The target was the single-stranded DNA-binding protein of Salipaludibacillus agaradhaerens.

Target sequence: MLNQFTLIGRIARQPSLQTTREGISYTRFTLAVRRHFKNQAGQYDTDFVQLISWNKVAERVADFCSKGSLISVNGRIQMRSFKVEKEQRLTVPDVVAENVTFLQMKKMTDDTPSHEKVPIPSPPLPSSEEGSSSN

Starting minibinder sequence: GLSLSDLSDEQRIFIFNAFFNVVLFEFQRENRGDEAKAERIIDEYEEVFNDPDKFLSFIAKYLGVSRATVFRLMLEFMRSLQ

Predicted complex (target, then binder):
């Protein structure tokens, strides 16, 4: 059984490094993932996913990323379902970021002709040639 | 809530992250393509993240349920973390 996701997108808001009372570093960030094709209005829809990173991964995200940074995130999703008072069920996704790869630094006005696109790899799933990743 | 203060920071951070994803998914279902509104919701989340009472209210607002319901769901989530 395999539980692994890969998301490629841009950081939606400047991340900041935080520390738990026990001294564990973490960084929360929202990833904006653009759909590959236009909707009926001629626009690309964007999916927003909230992620958390821990320890060295968190430090790297905070040090090397800013709003607009293009990154690849690998991790796991665990779905948990709960009954709501209205006899409806709420499914809560636990989205765990296990590894982050920096694909392009945040564009600066002096750095970026907007013609340089990084092609989004066609379906990155399930392309796990490298099983283990450091950090 | 008082029980939320009994959580380790790691548990609280996990729970808050997971429940904000529910808000994001519900928002996107109805407002796909409105990135400016999404950014405002993300900013609102960041303002309340460190205040559990305000965070409960934020989740309750966007899920359309009572604060008490959100609190119960978070306690059930805590138990499911094994």
């Amino acid at each position: 059984m395999l539980n692994q996701f890969t998301l490629i997108g841009r950081i939606a808001r400047q991340p900041s490094l935080q520390t738990t009372r026990e001294g564990i570093s973490y960084t929360r960030f929202t990833l904006a993932v653009r759909r590959h094709f236009k909707n009926q209005a001629g626009q690309y829809d964007t999916d927003f996913v909230q992620l958390i990173s821990w320890n060295k991964v968190a430090e790297r995200v905070a040090d090397f990323c800013s709003k607009g940074s293009l990154i690849s995130v690998n991790g796991r999703i665990q779905m948990r379902s709960f009954k709501v008072e209205k006899e409806q069920r709420l499914t809560v996704p636990d989205v765990v970021a296990e590894n982050v790869t920096f694909l392009q630094m945040k564009k600066m006005t002096d750095d970026t002709p907007s013609h340089e696109k990084v092609p989004i790899p066609s379906p990155p799933l399930p392309s796990s040639e490298e099983g283990s990743s450091s950090n | 809530g008082l029980s939320l203060s009994d959580l380790s920071d790691e548990q609280r951070i996990f729970i808050f992250n997971a429940f904000f994803n529910v808000v994001l998914f519900e928002f996107q279902r109805e407002n796909r393509g409105d990135e400016a509104k999404a950014e405002r919701i993300i900013d609102e989340y960041e303002e309340v993240f460190n205040d559990p009472d305000k965070f409960l209210s934020f989740i309750a607002k966007y899920l359309g349920v009572s604060r008490a319901t959100v609190f119960r769901l978070m306690l059930e989530f805590m138990r499911s973390l094994q």

Nothing here was measured in an experiment; all structures and effects on binding are computational predictions.

The first round tried N17Q in binder helix 1, where N17 lay against the target's Q50 and I52 and hydrogen-bonded to both the side chain and backbone of Q50. Applied to the starting design, N17Q was predicted to disfavor binding strongly. The variant could not be placed reliably on the target. Glutamine keeps the amide but holds it one carbon farther out, which may have spoiled a close fit. The starting design remained the incumbent, the best so far.

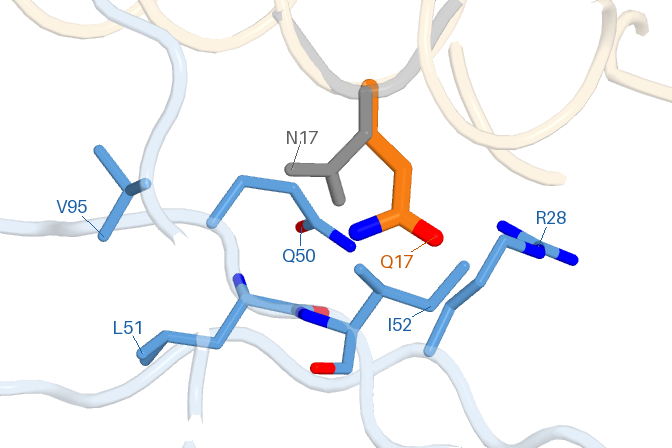
N17Q laid onto the earlier design's pose near target Q50, L51 and I52, with the old side chain in gray, the new one in orange and target residues in blue. These views use one predicted model apiece and draw its polar contacts as dashes; the discussion ignores those that don't recur across predictions.

N17W replaced the same hydrogen-bonding asparagine with a large aromatic residue. For this variant, the modelled interface bound far worse, and again no trustworthy pose emerged. Both replacements were larger than asparagine, suggesting that the site beside target Q50 needed a compact side chain.

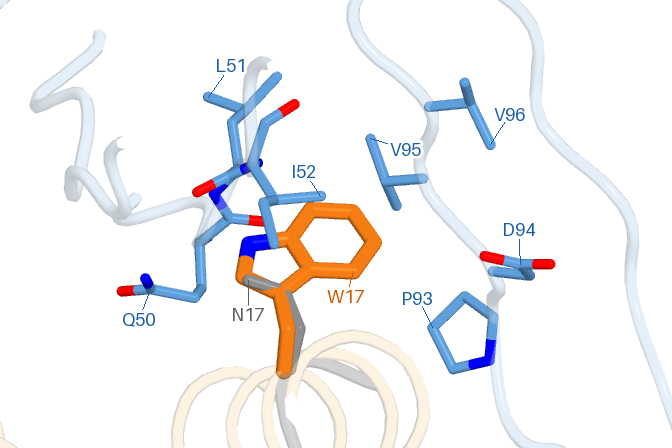
N17W laid onto the earlier design's pose, among target Q50 to I52 and P93 to V96.

Next came S8N+R72E. The binder's loop residue S8 only grazed target R21, while R72, in helix 4, hydrogen-bonded to the backbone of target K83. The pair was predicted to be unfavorable for binding and was dropped. Neither new residue held a lasting contact, and binder F19 lost touch with target V92. The missing backbone bond was a plausible cause, but this round could not separate the two substitutions.

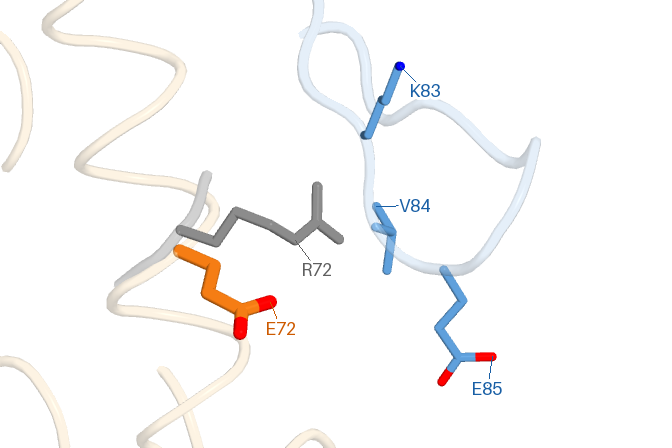
R72E beside target K83, V84 and E85.

L24F changed a helix 1 leucine that rested on the target strand formed by F48, V49 and Q50. By prediction, it left the binder holding the target far less tightly. No dependable arrangement of the complex was found. Phenylalanine is hydrophobic too, but its rigid ring probably needed more room than there was between helix and strand.

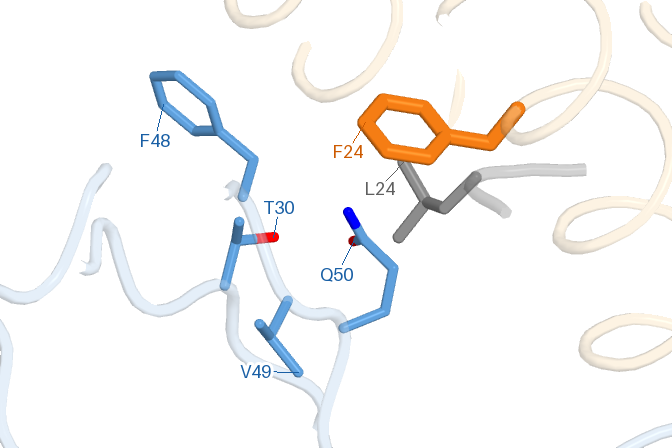
L24F near target T30, F48, V49 and Q50.

Y45R altered a helix 2 tyrosine that only brushed target R28 and Q50. The computed consequence for complex formation was a large loss, with the binder's position left uncertain. The substitution may have brought a positive charge too near target R28, or removed a ring that supported the binder's own fold. Light contact evidently did not make a residue dispensable.

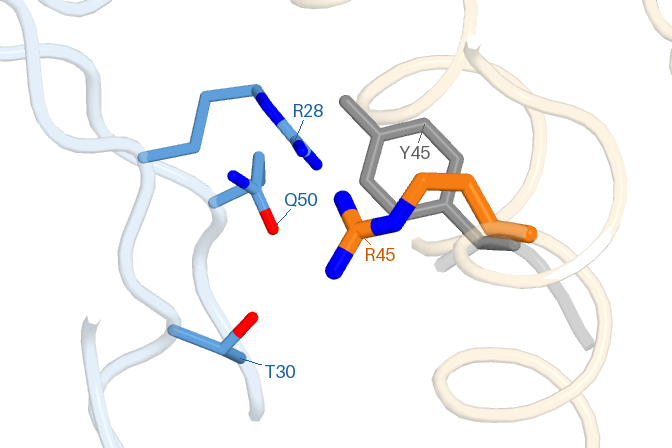
Y45R near target R28, T30 and Q50.

The following round tested E46Y in helix 2, where E46 lay against target R13 and formed a salt bridge with target R28. Applied to the incumbent, it was predicted to disfavor binding. Tyrosine kept the R13 contact and hydrogen-bonded to the side chain and backbone of target T30. However, the bridge to R28 vanished, as did one between binder E39 and target K67. Neutral hydrogen bonds apparently could not replace an acid between two arginines.

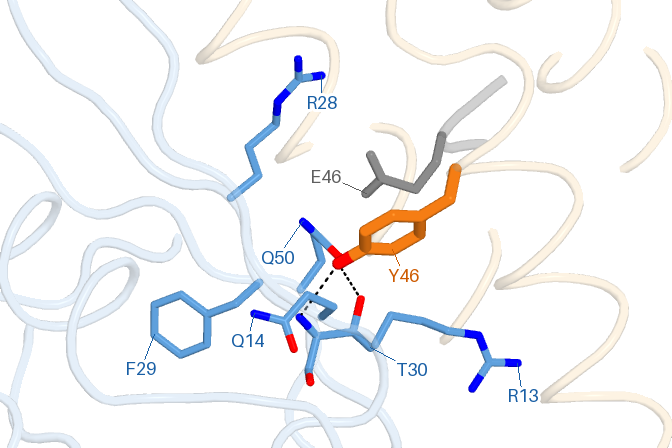
E46Y with target R13, R28 and T30.

E35D shortened a helix 2 glutamate that hydrogen-bonded to target T46 and touched target F48. For this variant, the interface was predicted to bind better, and it became the incumbent. Aspartate kept both interactions. Elsewhere, binder R72 gained a hydrogen bond to the backbone of target V84, while binder N17 lost its bond to the side chain of target Q50. A shorter acid may give up less freedom on binding, but the contacts did not clearly explain the improvement.

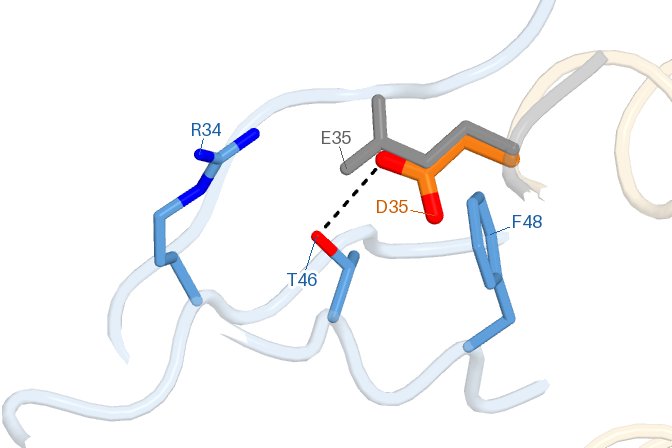
E35D beside target R34, T46 and F48.

On that background, E46W replaced the glutamate that touched target R13 and paired with target R28. It was unfavorable for modelled binding and was not kept. Tryptophan spread across target R13, R28 and F29 but could form no salt bridge, and binder R72's bond to target V84 disappeared. As with tyrosine, aromatic contact seemed a poor exchange for negative charge on this basic patch.

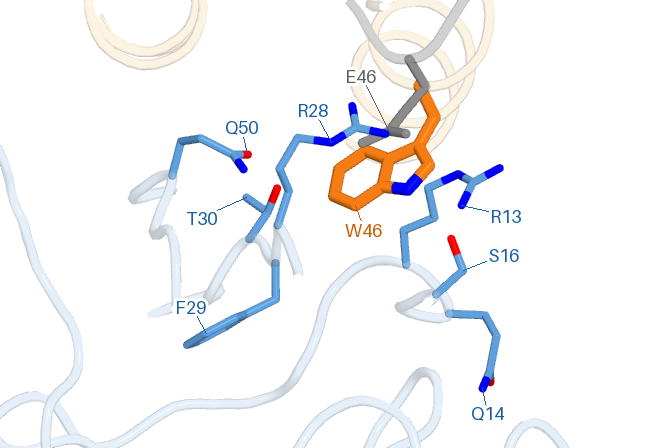
E46W with target R13, R28, F29 and T30.

F14M changed a helix 1 phenylalanine that pressed against target D94. It left the binder with a much tighter predicted hold on the target and joined E35D in the incumbent. Methionine itself hardly reached D94. Instead, binder A18 settled against that residue, binder N17 regained its bond to target Q50, and binder E39 made a backbone hydrogen bond with target R13, though a few other contacts lapsed. Removing a bulky ring from beside a carboxylate probably let the helix seat more comfortably.

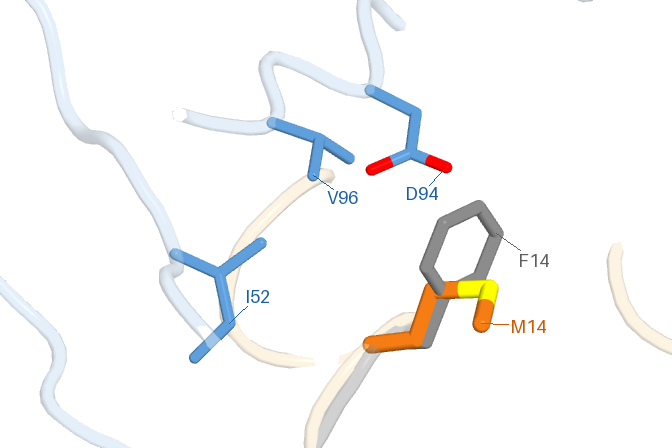
F14M near target I52, D94 and V96.

L24V trimmed the binder leucine lying along target F48, V49 and Q50. Its computed consequence for complex formation was little or no difference, so leucine stayed. Valine only skimmed F48 and Q50, while the surrounding contacts shifted: binder I13 reached target I52 and binder Q28 bonded to the backbone of target T46, but binder A18 left target D94. The site seemed to absorb a smaller side chain much more readily than a larger one.

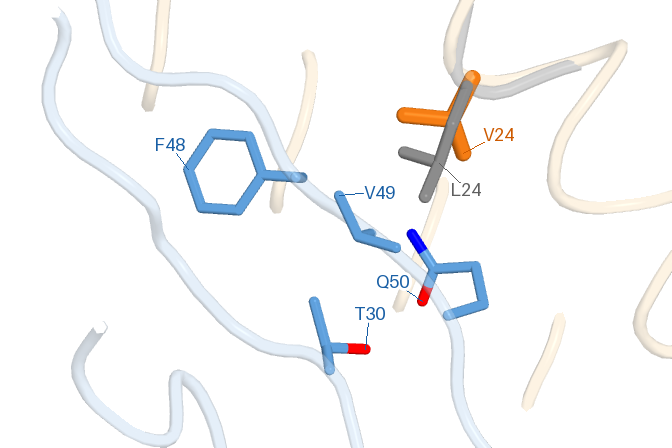
L24V near target T30, F48, V49 and Q50.

F49E put an acid in place of a helix 2 phenylalanine that rested against target R28. Applied to the incumbent, it was predicted to disfavor binding strongly. Yet glutamate formed a salt bridge with R28, and binder N50 added a hydrogen bond to it. Meanwhile, binder Y45 lost its contact with that arginine, and binder L24 parted from target V49. With binder E46 already supplying a countercharge, the ring was probably worth more as a surface for R28 or as support for the fold.

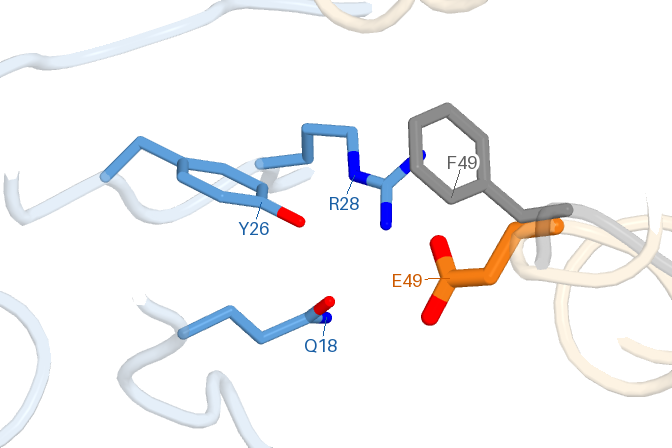
F49E with target Q18, Y26 and R28.

E76K reversed the charge of a helix 4 residue that leaned on target F82. For this variant, the modelled interface bound about the same, and the incumbent stood. Lysine still touched F82 and added a hydrogen bond to the backbone of target K83, but the bonds from binder R72 to target V84 and from binder S80 to target R80 were lost. The F82 contact likely relied on the hydrocarbon stem that glutamate and lysine share.

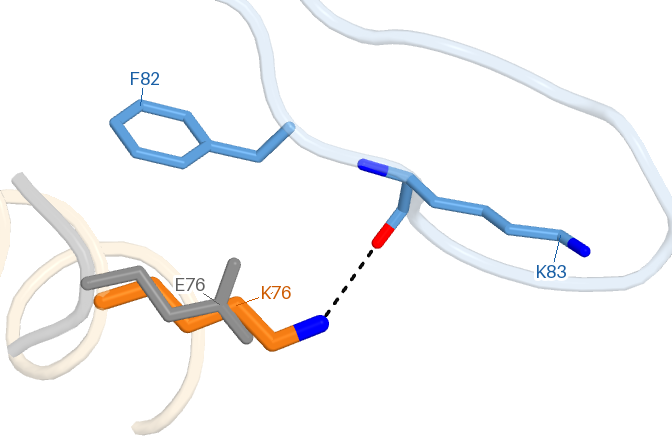
E76K beside target F82 and K83.

R72E was then tested alone, at a point when R72 hydrogen-bonded to the backbone of both target K83 and V84. It was predicted to be unfavorable for binding and was discarded. Glutamate found no stable partner, and no other contacts changed. Arginine can donate hydrogen bonds to backbone carbonyls, whereas a carboxylate cannot, which probably explained the loss. This substitution could therefore have been enough to account for the earlier S8N+R72E result.

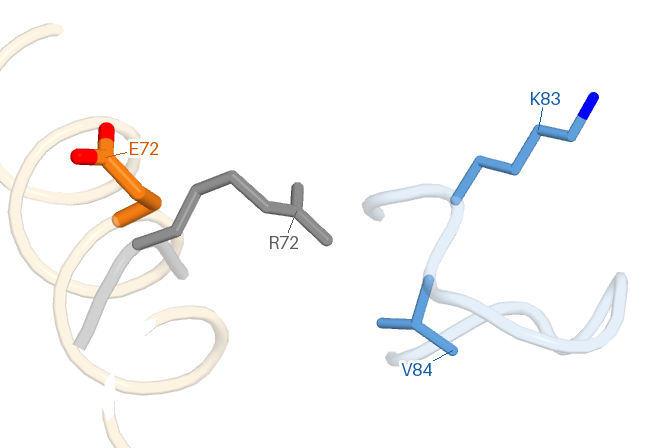
R72E beside target K83 and V84.

L24W returned to the binder leucine on target F48, V49 and Q50. It left the binder with a far weaker predicted grip, and no credible pose was obtained. Together with the phenylalanine and valine variants, this pointed to a size limit: small and medium aliphatic side chains fitted, while aromatic rings probably held helix 1 off the strand.

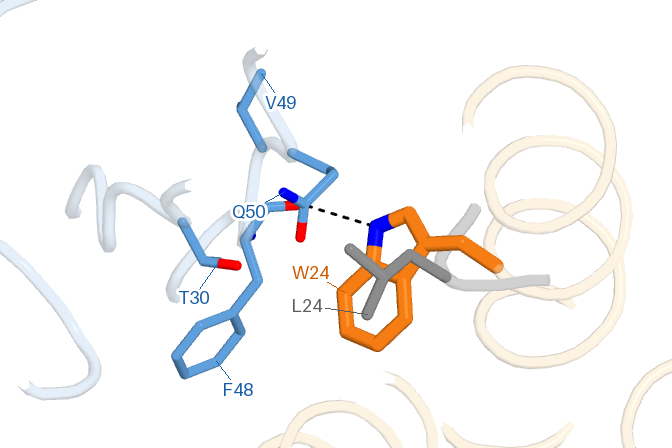
L24W near target T30, F48, V49 and Q50.

F19D replaced a helix 1 phenylalanine that lay against target V92. The computed consequence for complex formation was a large loss. Aspartate made no persistent contact with the target, and binder A18 left target D94. New contacts from binder I42 and E46 to target R13 did not compensate. A short, charged side chain offers little to a valine, and it may also have disturbed the binder's hydrophobic packing.

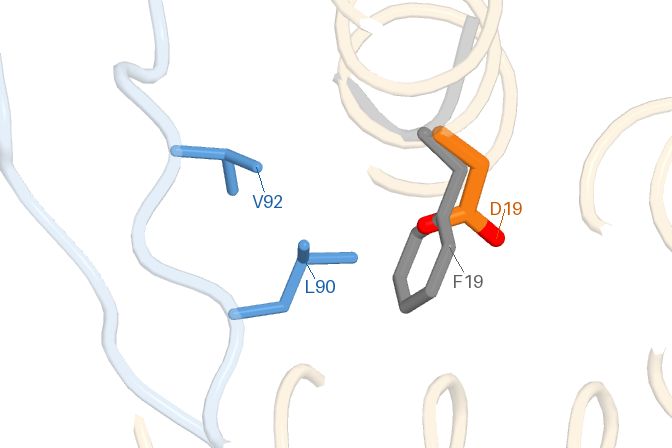
F19D near target L90 and V92.

D9E+N17I changed two helix 1 residues. D9 touched target T20 and held target R21 through a salt bridge and a hydrogen bond to its backbone, while N17 by now hydrogen-bonded to target Q50 and the backbone of target L51. Applied to the incumbent, the pair was predicted to disfavor binding strongly. E9 kept the old interactions but came close to the like-charged target E22. I17 touched target R28, Q50 and I52 but lacked the hydrogen bonds. The earlier results at position 17 cast suspicion on N17I, although neither substitution was tested alone.

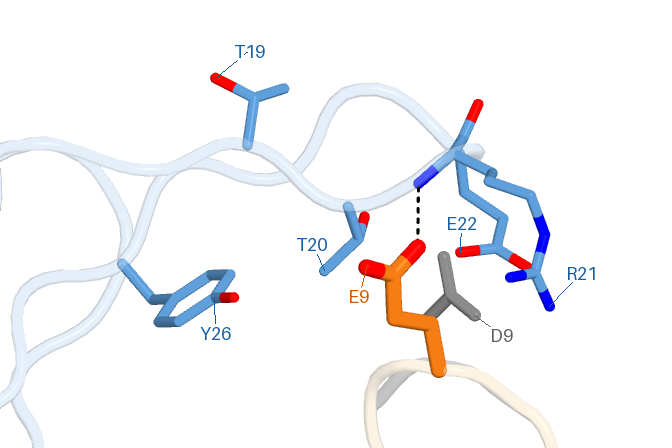
D9E beside target T20, R21 and E22.

M14I+F25E also lay in helix 1, where M14 made only glancing contact with target D94 and F25 rested on target P93. For this variant, the interface was predicted to bind better, and both substitutions entered the incumbent. I14 reached target W54, while E25 had no regular partner. Binder N21 gained a hydrogen bond to the backbone of target P93, and binder E39 traded its contacts with target R13 for a salt bridge with target K67, though binder D35 lost its bond to target T46. Hydrophobic contact with W54 and more room near P93 were both plausible explanations, so neither substitution could take the credit.

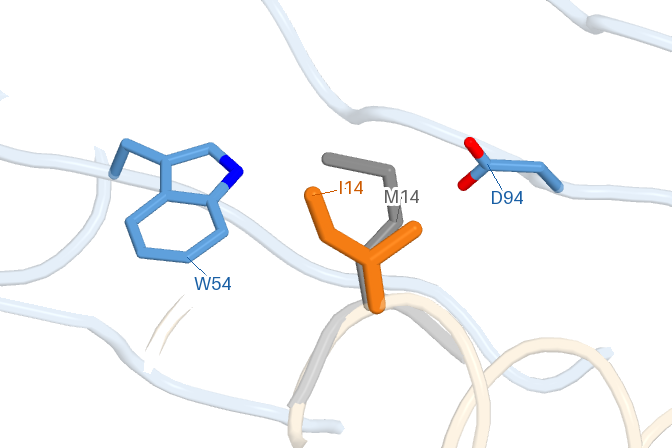
M14I with target W54 and D94.

E10R reversed the charge of a helix 1 glutamate lying against target W54. It was essentially neutral for predicted binding and was not adopted. Arginine kept the W54 contact, and nothing else shifted. As at binder position 76, a long side chain seemed able to rest on an aromatic ring with either charge at its tip.

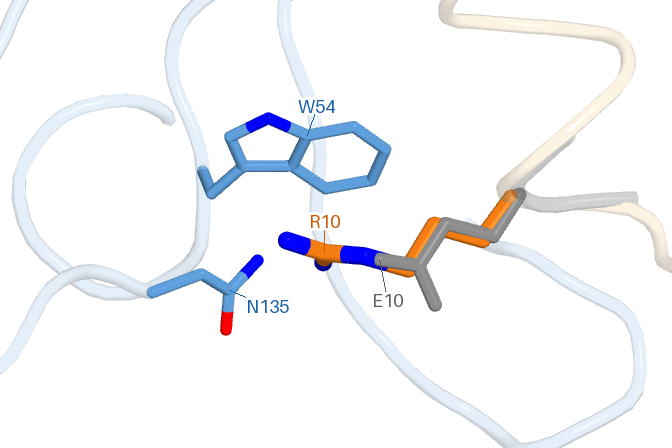
E10R with target W54 and N135.

The best design overall carried F14I+F25E+E35D, with position 14 having passed through methionine. It was predicted to bind far better than the starting design, and its interface was modelled with confidence.

Final sequence: GLSLSDLSDEQRIIIFNAFFNVVLEEFQRENRGDDAKAERIIDEYEEVFNDPDKFLSFIAKYLGVSRATVFRLMLEFMRSLQ

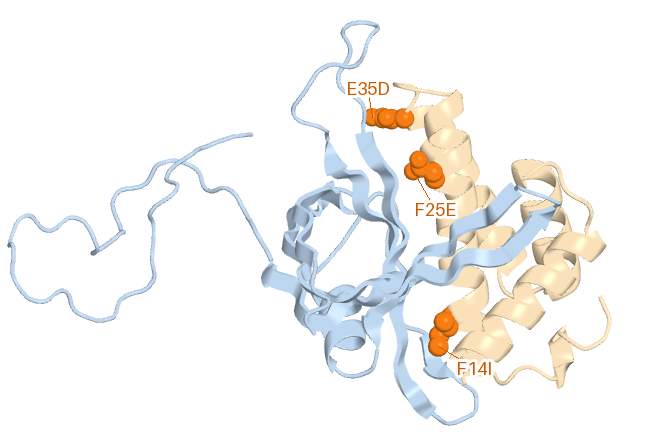
The whole final complex, with the target in pale blue, the binder in pale orange and the side chains that differ from the start as orange spheres.

For this target, the predictions favored a helix 1 fitted closely to the strands around target F48 to W54 and V92 to D94. That meant a compact, hydrogen-bonding asparagine at binder position 17, leucine or valine at 24, phenylalanine at 19 against target V92, and an aliphatic residue in place of phenylalanine at 14. Around target R13 and R28, they favored an acid at binder position 46 flanked by the aromatic Y45 and F49, with aspartate at 35 beside target F48. Helix 4 did best with arginine at 72, bonding to the target backbone at K83 and V84. Binder positions 10 and 76 accepted either charge, and glutamate at 25 was compatible with the best design.

The changes to avoid, by these predictions, were extra bulk at binder positions 17 and 24, charged replacements for the rings at 19, 45 and 49, aromatic residues at 46, and an acid at 72. A new hydrogen bond or salt bridge did not by itself improve predicted binding, whereas every substitution carried forward made a side chain smaller or more compact.